Side-chain swaps in a minibinder against sulfhydrogenase 1 subunit gamma

The target was the archaeal sulfhydrogenase 1 subunit gamma.

Target sequence: MRFDSKIVENLKESPRVHIIRLSKPADFSFRPGQWVSVWCDDFVDETNKPVHRAFSIASYDDEPYLELCIARGTGLSAYLQDSPVGTVVHVDGPYGAFALKEGKKCLFIAGGVGISPFRPMIRQALNEGKQVLLIYSIRIPADYIYRKEFEALDHKNFKVVPTITVDHHYKTWEGEHGRIQSFLFRYYKKDFDVYLCGPLPMVEAVIEKLKEMKHPESRIFLDKWS

Starting binder sequence: SEARAQDRLDRAVSEGQRFLVNSDDPDERRRMQDLLGAVARDRAAGATPKQAAAGMIERIEAMLADPATPPPVKTNLKYQLDRLRLQ

The predicted pose of the binder on its target:
Amino acid sequence: MRFDSKIVENLKESPRVHIIRLSKPADFSFRPGQWVSVWCDDFVDETNKPVHRAFSIASYDDEPYLELCIARGTGLSAYLQDSPVGTVVHVDGPYGAFALKEGKKCLFIAGGVGISPFRPMIRQALNEGKQVLLIYSIRIPADYIYRKEFEALDHKNFKVVPTITVDHHYKTWEGEHGRIQSFLFRYYKKDFDVYLCGPLPMVEAVIEKLKEMKHPESRIFLDKWS
Amino acid sequence: SEARAQDRLDRAVSEGQRFLVNSDDPDERRRMQDLLGAVARDRAAGATPKQAAAGMIERIEAMLADPATPPPVKTNLKYQLDRLRLQ
């Protein structure tokens, strides 16, 4: 489905990430794990063609907008972060095969804006009665997207384990420290469906650790975007 | 099974679709469009998921062997191949 949209909110969520909310048609639907293509008429390449980028959908299906977590980077992502409310954008989607599977235990491993597809997937998993463990890797505590929401989520089947990789705030930080592969053994269960989304170095290191732990490749699901 | 082959095919196609949306290079986009279009045509012509996956693997291997294939395309094709060869 292709539609015209506008930025309805642009929130600086962390030093590097904005939550950007787009208007959507009432009949737009998606499955948790999917993404949309976004472009602006005013952001063009050297041939004057609009630049497109894929963004995972971070909103719930019952929210009146599409929510995107946009790391600044360069190009269209930075342009969108600097764009005011009311900026016209074009959206095409939903796309993607990344989706919740049949297993009863979910381990979501996110880095940075890789939390985006997991926000709606976690709700789906909990609504289906699944056990959910979220391990969320960020650089510093200020980079923790959706912190209030996940810490306030009081569900018997839900646990969040945040970790910081830059140890500037260790005395006030109650989560884990260091890279996920160094402590994964404390939380891991062999019957997890494991979902990975985040920076390539984190994803590769965690896959290598899962291989060492003999986790079946058929139960590892990736959403690579970096 | 055909269901498992369909899942592997969907995951591989999704990797290519995401690359296509994010690429700024016309040659990269055209090469990926040609691959994904060929897979879609095979399915529309009645290829089973296993047959379409096998055909996709053959096309990817030919593209990887072609020195004219851009390095970013080759990198993404290796990810697609990993999806197609899952258990």

All structures, and the effects of every sequence change, were predicted by computation rather than measured.

The first round swapped Tyr79 to Ile in the binder's fourth helix, where the tyrosine lay against target Lys224. Predicted affinity fell far below that of the starting design, the first incumbent. The variant could not be placed reliably on the target, suggesting that a short, branched side chain was a poor substitute for the ring.

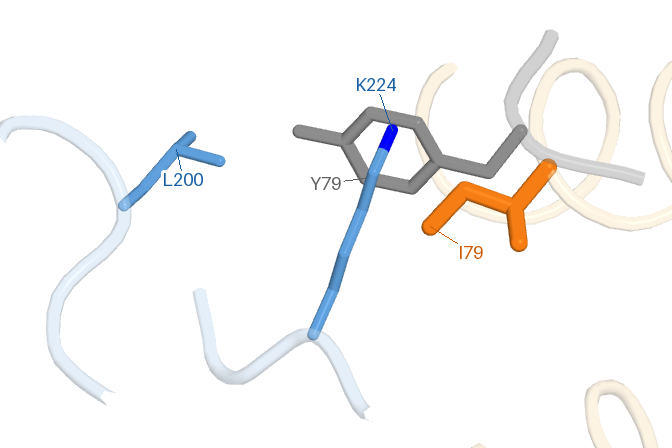
Tyr79 to Ile near target Leu200 and Lys224, with the old side chain gray, the new one orange and target residues blue. The close-ups each come from a single predicted structure, whose polar contacts are dashed; a bond that most other predictions lack is treated as absent in the text.

Round two swapped the same Tyr79 to Glu, offering target Lys224 an opposite charge. Affinity was estimated to be far lower than the incumbent's. Again no dependable binding mode emerged, so charge apparently could not replace the broad aromatic surface.

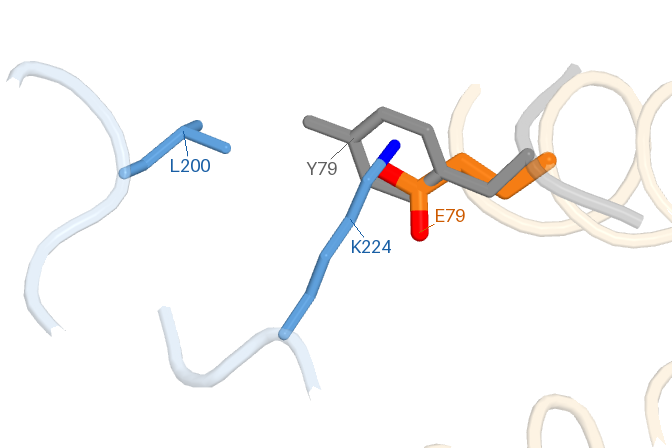
Tyr79 to Glu, with target Leu200 and Lys224.

Round three swapped Arg11 to Lys in the binder's first helix, where arginine rested on target Phe221. Predicted binding dropped sharply, and the arrangement of the complex became uncertain. Lysine kept the charge but may have lost packing supplied by arginine's flat guanidinium group.

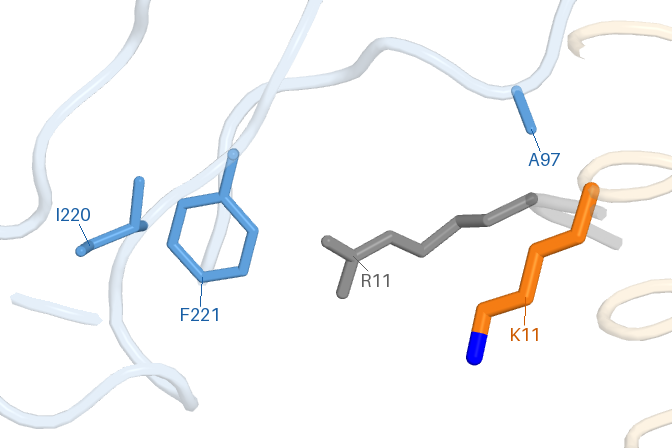
Arg11 to Lys, with target Ala97, Ile220 and Phe221.

Round four swapped Arg11 to Gln, making that neighbour of target Phe221 shorter and neutral. The modelled interaction was much stronger, and this variant became the incumbent. Gln11 only grazed target Ala97 and Lys101. Such light contacts hardly explained the gain, though removing a positive charge near that lysine may have helped.

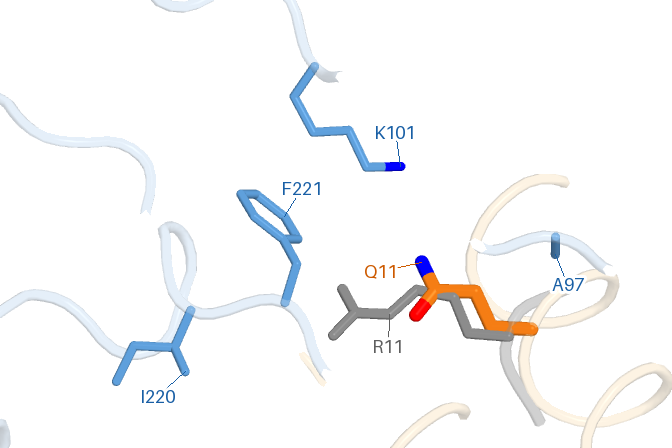
Arg11 to Gln, with target Ala97, Lys101, Ile220 and Phe221.

Round five swapped Asn76 to Glu in the fourth helix, where asparagine just reached target Ser226. Binding was predicted to be favoured, and the swap was kept. Glu76 formed a salt bridge with target Lys224, which probably outweighed the loss of packing between binder Asn22 and target Arg53.

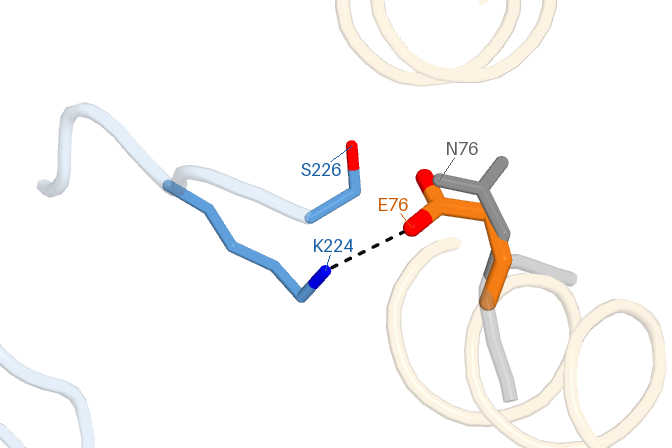
Asn76 to Glu, with target Lys224 and Ser226.

Round six swapped Glu15 to Met at a first-helix position with no lasting target contact. In silico this looked like an upgrade, and it was carried forward. Met15 brushed target Leu222, while binder Arg83 gained a hydrogen bond to the backbone of target Ile220 and binder Leu86 settled against target Ser218. A flexible, nonpolar side chain plausibly suited the neighbouring leucine better than a carboxylate did.

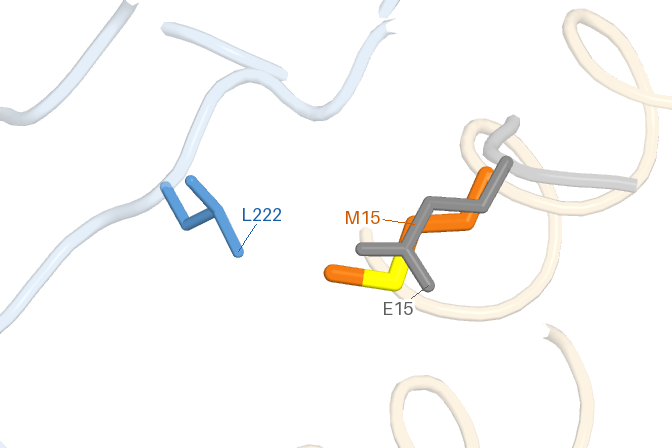
Glu15 to Met, with target Leu222.

Round seven swapped Ser14 to Val in the first helix. The serine sat against target loop residues Gly96 and Ala97 and hydrogen-bonded to the latter's backbone. Computed affinity decreased greatly relative to the incumbent, and no reliable complex emerged. Valine's branched side chain probably needed more room than this close approach allowed.

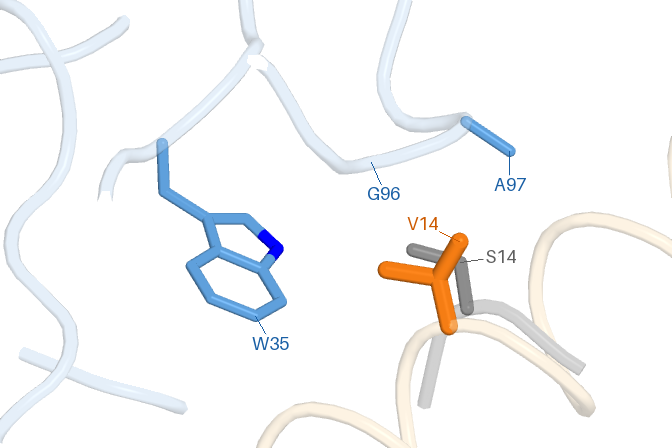
Ser14 to Val, with target Trp35, Gly96 and Ala97.

Round eight swapped Ser14 to Gly, removing the side chain that met the same target loop. Estimated affinity was close to that of the incumbent, which was retained. Gly14 made no persistent contact, and binder Leu86 left target Ser218. Smallness therefore seemed to matter more here than the serine's hydrogen bond.

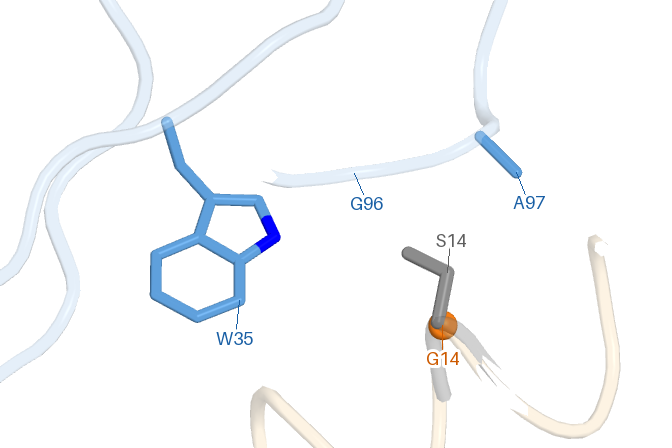
Ser14 to Gly, with target Trp35, Gly96 and Ala97.

Round nine swapped Asn22 to Ser in the first helix. The asparagine hydrogen-bonded through its own backbone to target Arg53, and also bonded to the backbone of target Ala54. Predicted binding dropped steeply. Ser22 kept only the Ala54 bond, and binder Leu86 lost its packing with target Ser218. Serine may have been too short to hold this end of the helix in position.

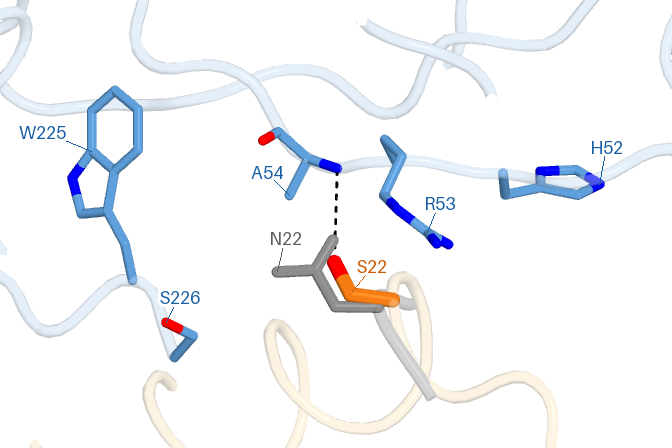
Asn22 to Ser, with target His52, Arg53, Ala54, Trp225 and Ser226.

Round ten swapped Arg83 to Thr in the fourth helix, where arginine hydrogen-bonded to the backbone of target Ile220. Carrying threonine, the binder formed a stronger predicted interaction and became the incumbent. Thr83 only skimmed target Leu222, but the binder shifted. Its Arg8 now bonded to the backbone of target Glu217 and Ile220 and lay against target Phe221. Binder Ser14 lost its contacts with target Ala97, and binder Arg18 its salt bridge with target Asp223. The benefit probably came from the new seating that a shorter side chain permitted.

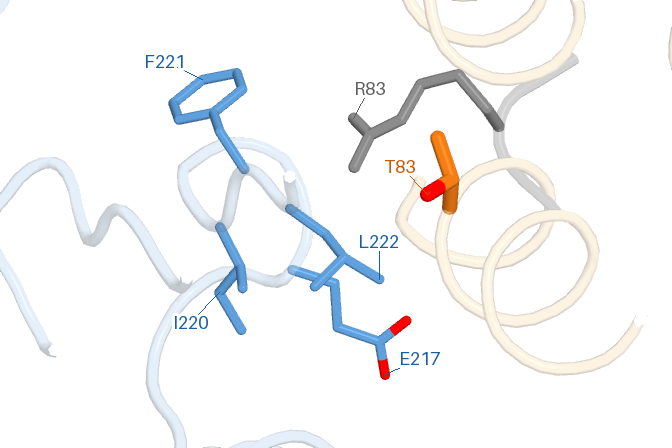
Arg83 to Thr, with target Glu217, Ile220, Phe221 and Leu222.

Round eleven swapped Asn22 to Asp. In the shifted complex, the asparagine leaned on target Arg53 and bonded to the backbone of target Ala54 and Ser226. The modelled interaction was essentially unaffected, so the incumbent stayed. Asp22 kept the packing and the Ala54 bond, and traded the Ser226 bond for one from its own backbone to Arg53. Set beside serine, this suggested that size and shape counted for more than charge.

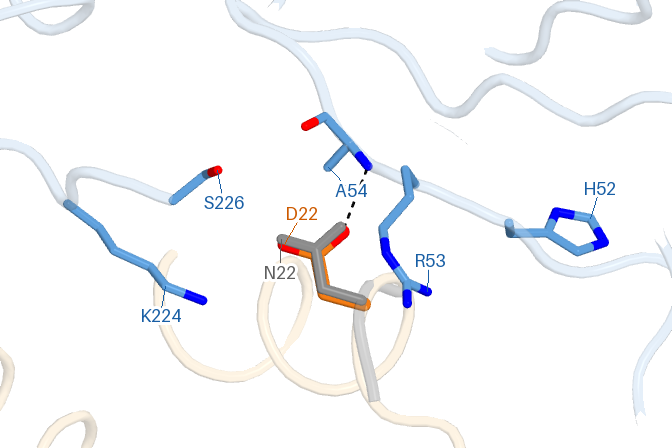
Asn22 to Asp, with target His52, Arg53, Ala54, Lys224 and Ser226.

Round twelve swapped Arg18 to Glu in the first helix, where arginine lay against target Trp35 and Ala54 and hydrogen-bonded to target Ser56. Computationally this looked like a wash, and it was not kept. Glu18 preserved the packing and reached target Lys224, although it sat near the like charge of target Asp223. Binder Ser14 and Asn22 lost hydrogen bonds to target Trp35 and Ser226, respectively. Tolerance of a reversed charge implied that the side chain's aliphatic stem did much of the work.

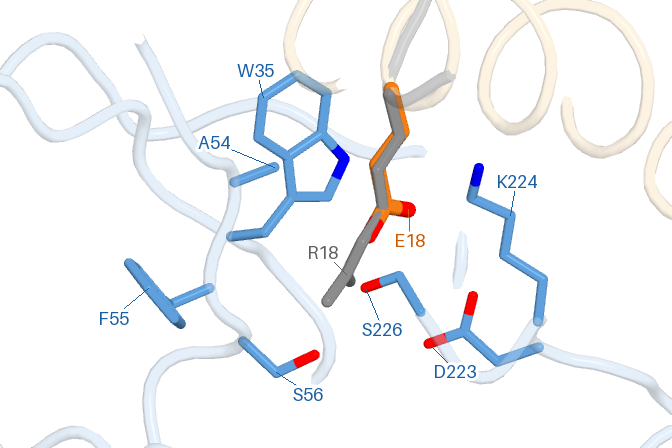
Arg18 to Glu, with target Trp35, Ala54, Ser56, Asp223 and Lys224.

Round thirteen swapped Arg8 to Val in the first helix. The arginine touched target Phe221 and bonded to the backbone of target Glu217 and Ile220. Predicted affinity roughly matched that of the incumbent, which remained in place. Val8 had no stable contact, but binder Arg4 took over those backbone bonds from a helical turn away, probably compensating. Binder Met15 also gained packing with target Lys224, while binder Ser14 lost its bond to target Trp35.

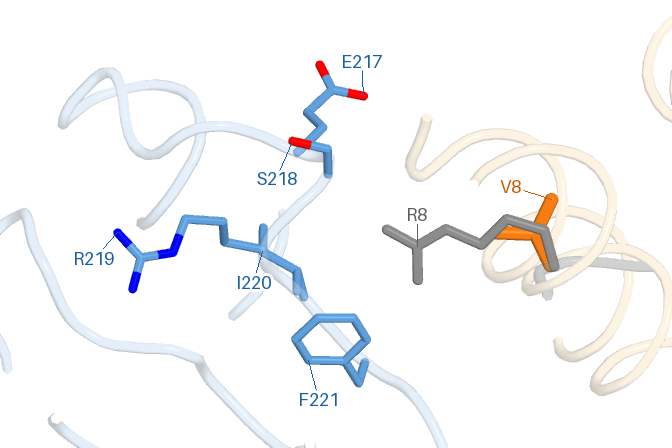
Arg8 to Val, with target Glu217, Ser218, Arg219, Ile220 and Phe221.

Round fourteen swapped Ser14 to Trp, replacing a residue that by then hydrogen-bonded to target Trp35. Affinity was estimated to be far below the incumbent's, and the variant had no trustworthy placement. As with valine, crowding was the likely cause.

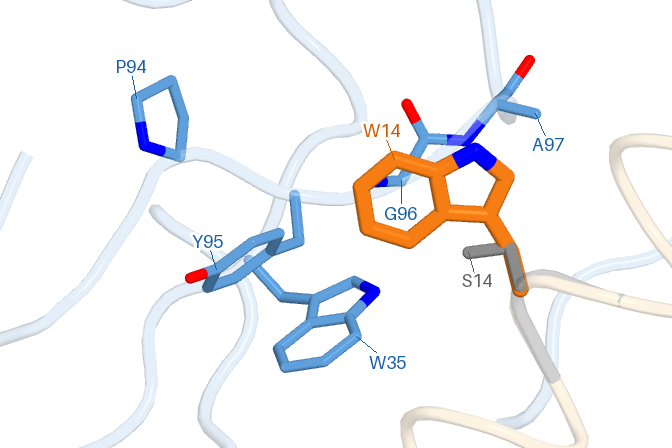
Ser14 to Trp, laid onto the earlier design's pose, with target Trp35, Pro94, Tyr95, Gly96 and Ala97.

Round fifteen swapped Arg18 to Lys at the position touching target Trp35, Ala54 and Ser56. Predicted binding stayed about level, and arginine was retained. Lys18 lost the Ser56 bond but formed a salt bridge with target Asp223 and a hydrogen bond to the backbone of target Lys224. Like arginine and glutamate, it lay against Trp35 and Ala54, again pointing to packing as the main contribution.

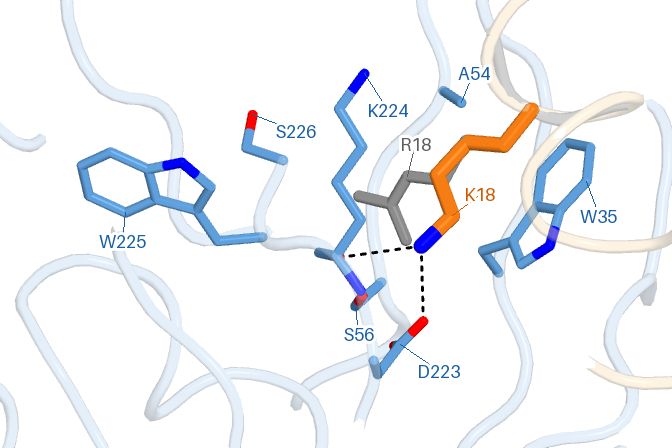
Arg18 to Lys, with target Trp35, Ala54, Ser56, Asp223 and Lys224.

Round sixteen swapped Asp24 to Asn in a binder loop that lightly touched target Val51. The modelled interaction about equalled the incumbent's, and the swap was set aside. Asn24 made only glancing contact with target Asp45 and Val51. Binder Arg18 gained a bond to the backbone of target Ser226, and binder Ser14 lost its bond to target Trp35. The position seemed too peripheral for its charge to matter much.

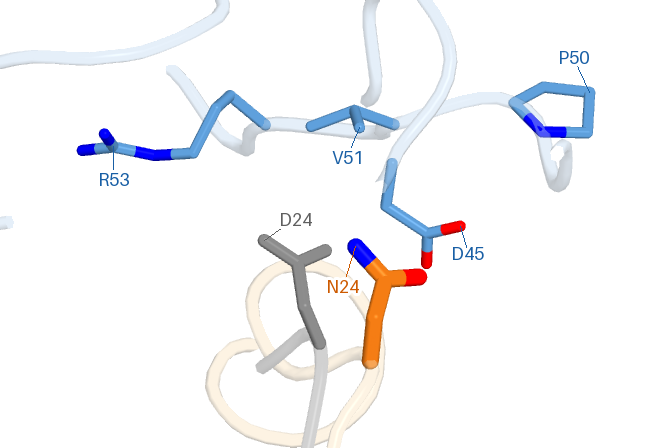
Asp24 to Asn, with target Asp45, Pro50, Val51 and Arg53.

The best design overall was the incumbent from round ten, which combined Arg11 to Gln, Glu15 to Met, Asn76 to Glu and Arg83 to Thr. It was predicted to bind far better than the start, with a confidently modelled interface.

Final binder sequence: SEARAQDRLDQAVSMGQRFLVNSDDPDERRRMQDLLGAVARDRAAGATPKQAAAGMIERIEAMLADPATPPPVKTELKYQLDTLRLQ

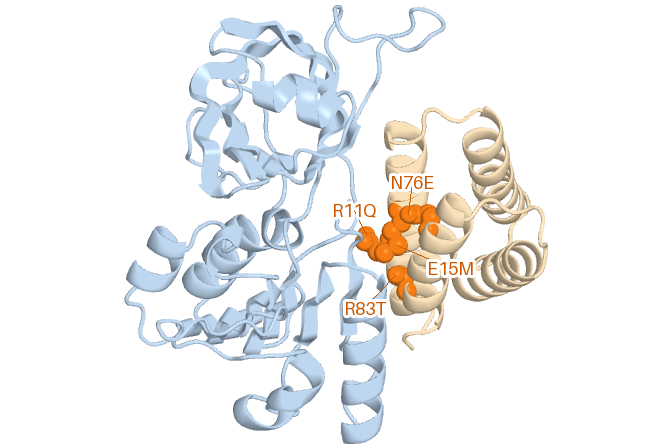
The whole final complex, with the target pale blue, the binder pale orange and side chains that differ from the start as orange spheres.

The predictions favoured an interface carried by the binder's first and fourth helices. On the first, they preferred neutral Gln11 to either positive residue tried, and in the final model it hydrogen-bonded to target Asp223 and the backbone of target Phe98 and Leu222. They also favoured nonpolar Met15 against target Leu222, a very small residue at position 14, and the shape of Asn or Asp at position 22. Position 18 accepted long side chains of either charge against target Trp35 and Ala54. Binder Val21 packed into that same patch but was never varied, while binder Arg8 and Asp24 each tolerated the replacement tried.

On the fourth helix, the predictions favoured Tyr79, which in the final model lay against target Leu200, Leu222 and Lys224 and hydrogen-bonded to target Trp225 and the backbone of target Gly198 and Leu200. They also preferred acidic Glu76 opposite target Lys224, and compact Thr83 over arginine. The binder changes they most disfavoured were replacing Tyr79 with Ile or Glu, putting Lys at position 11, adding bulk at position 14 and shortening Asn22 to Ser.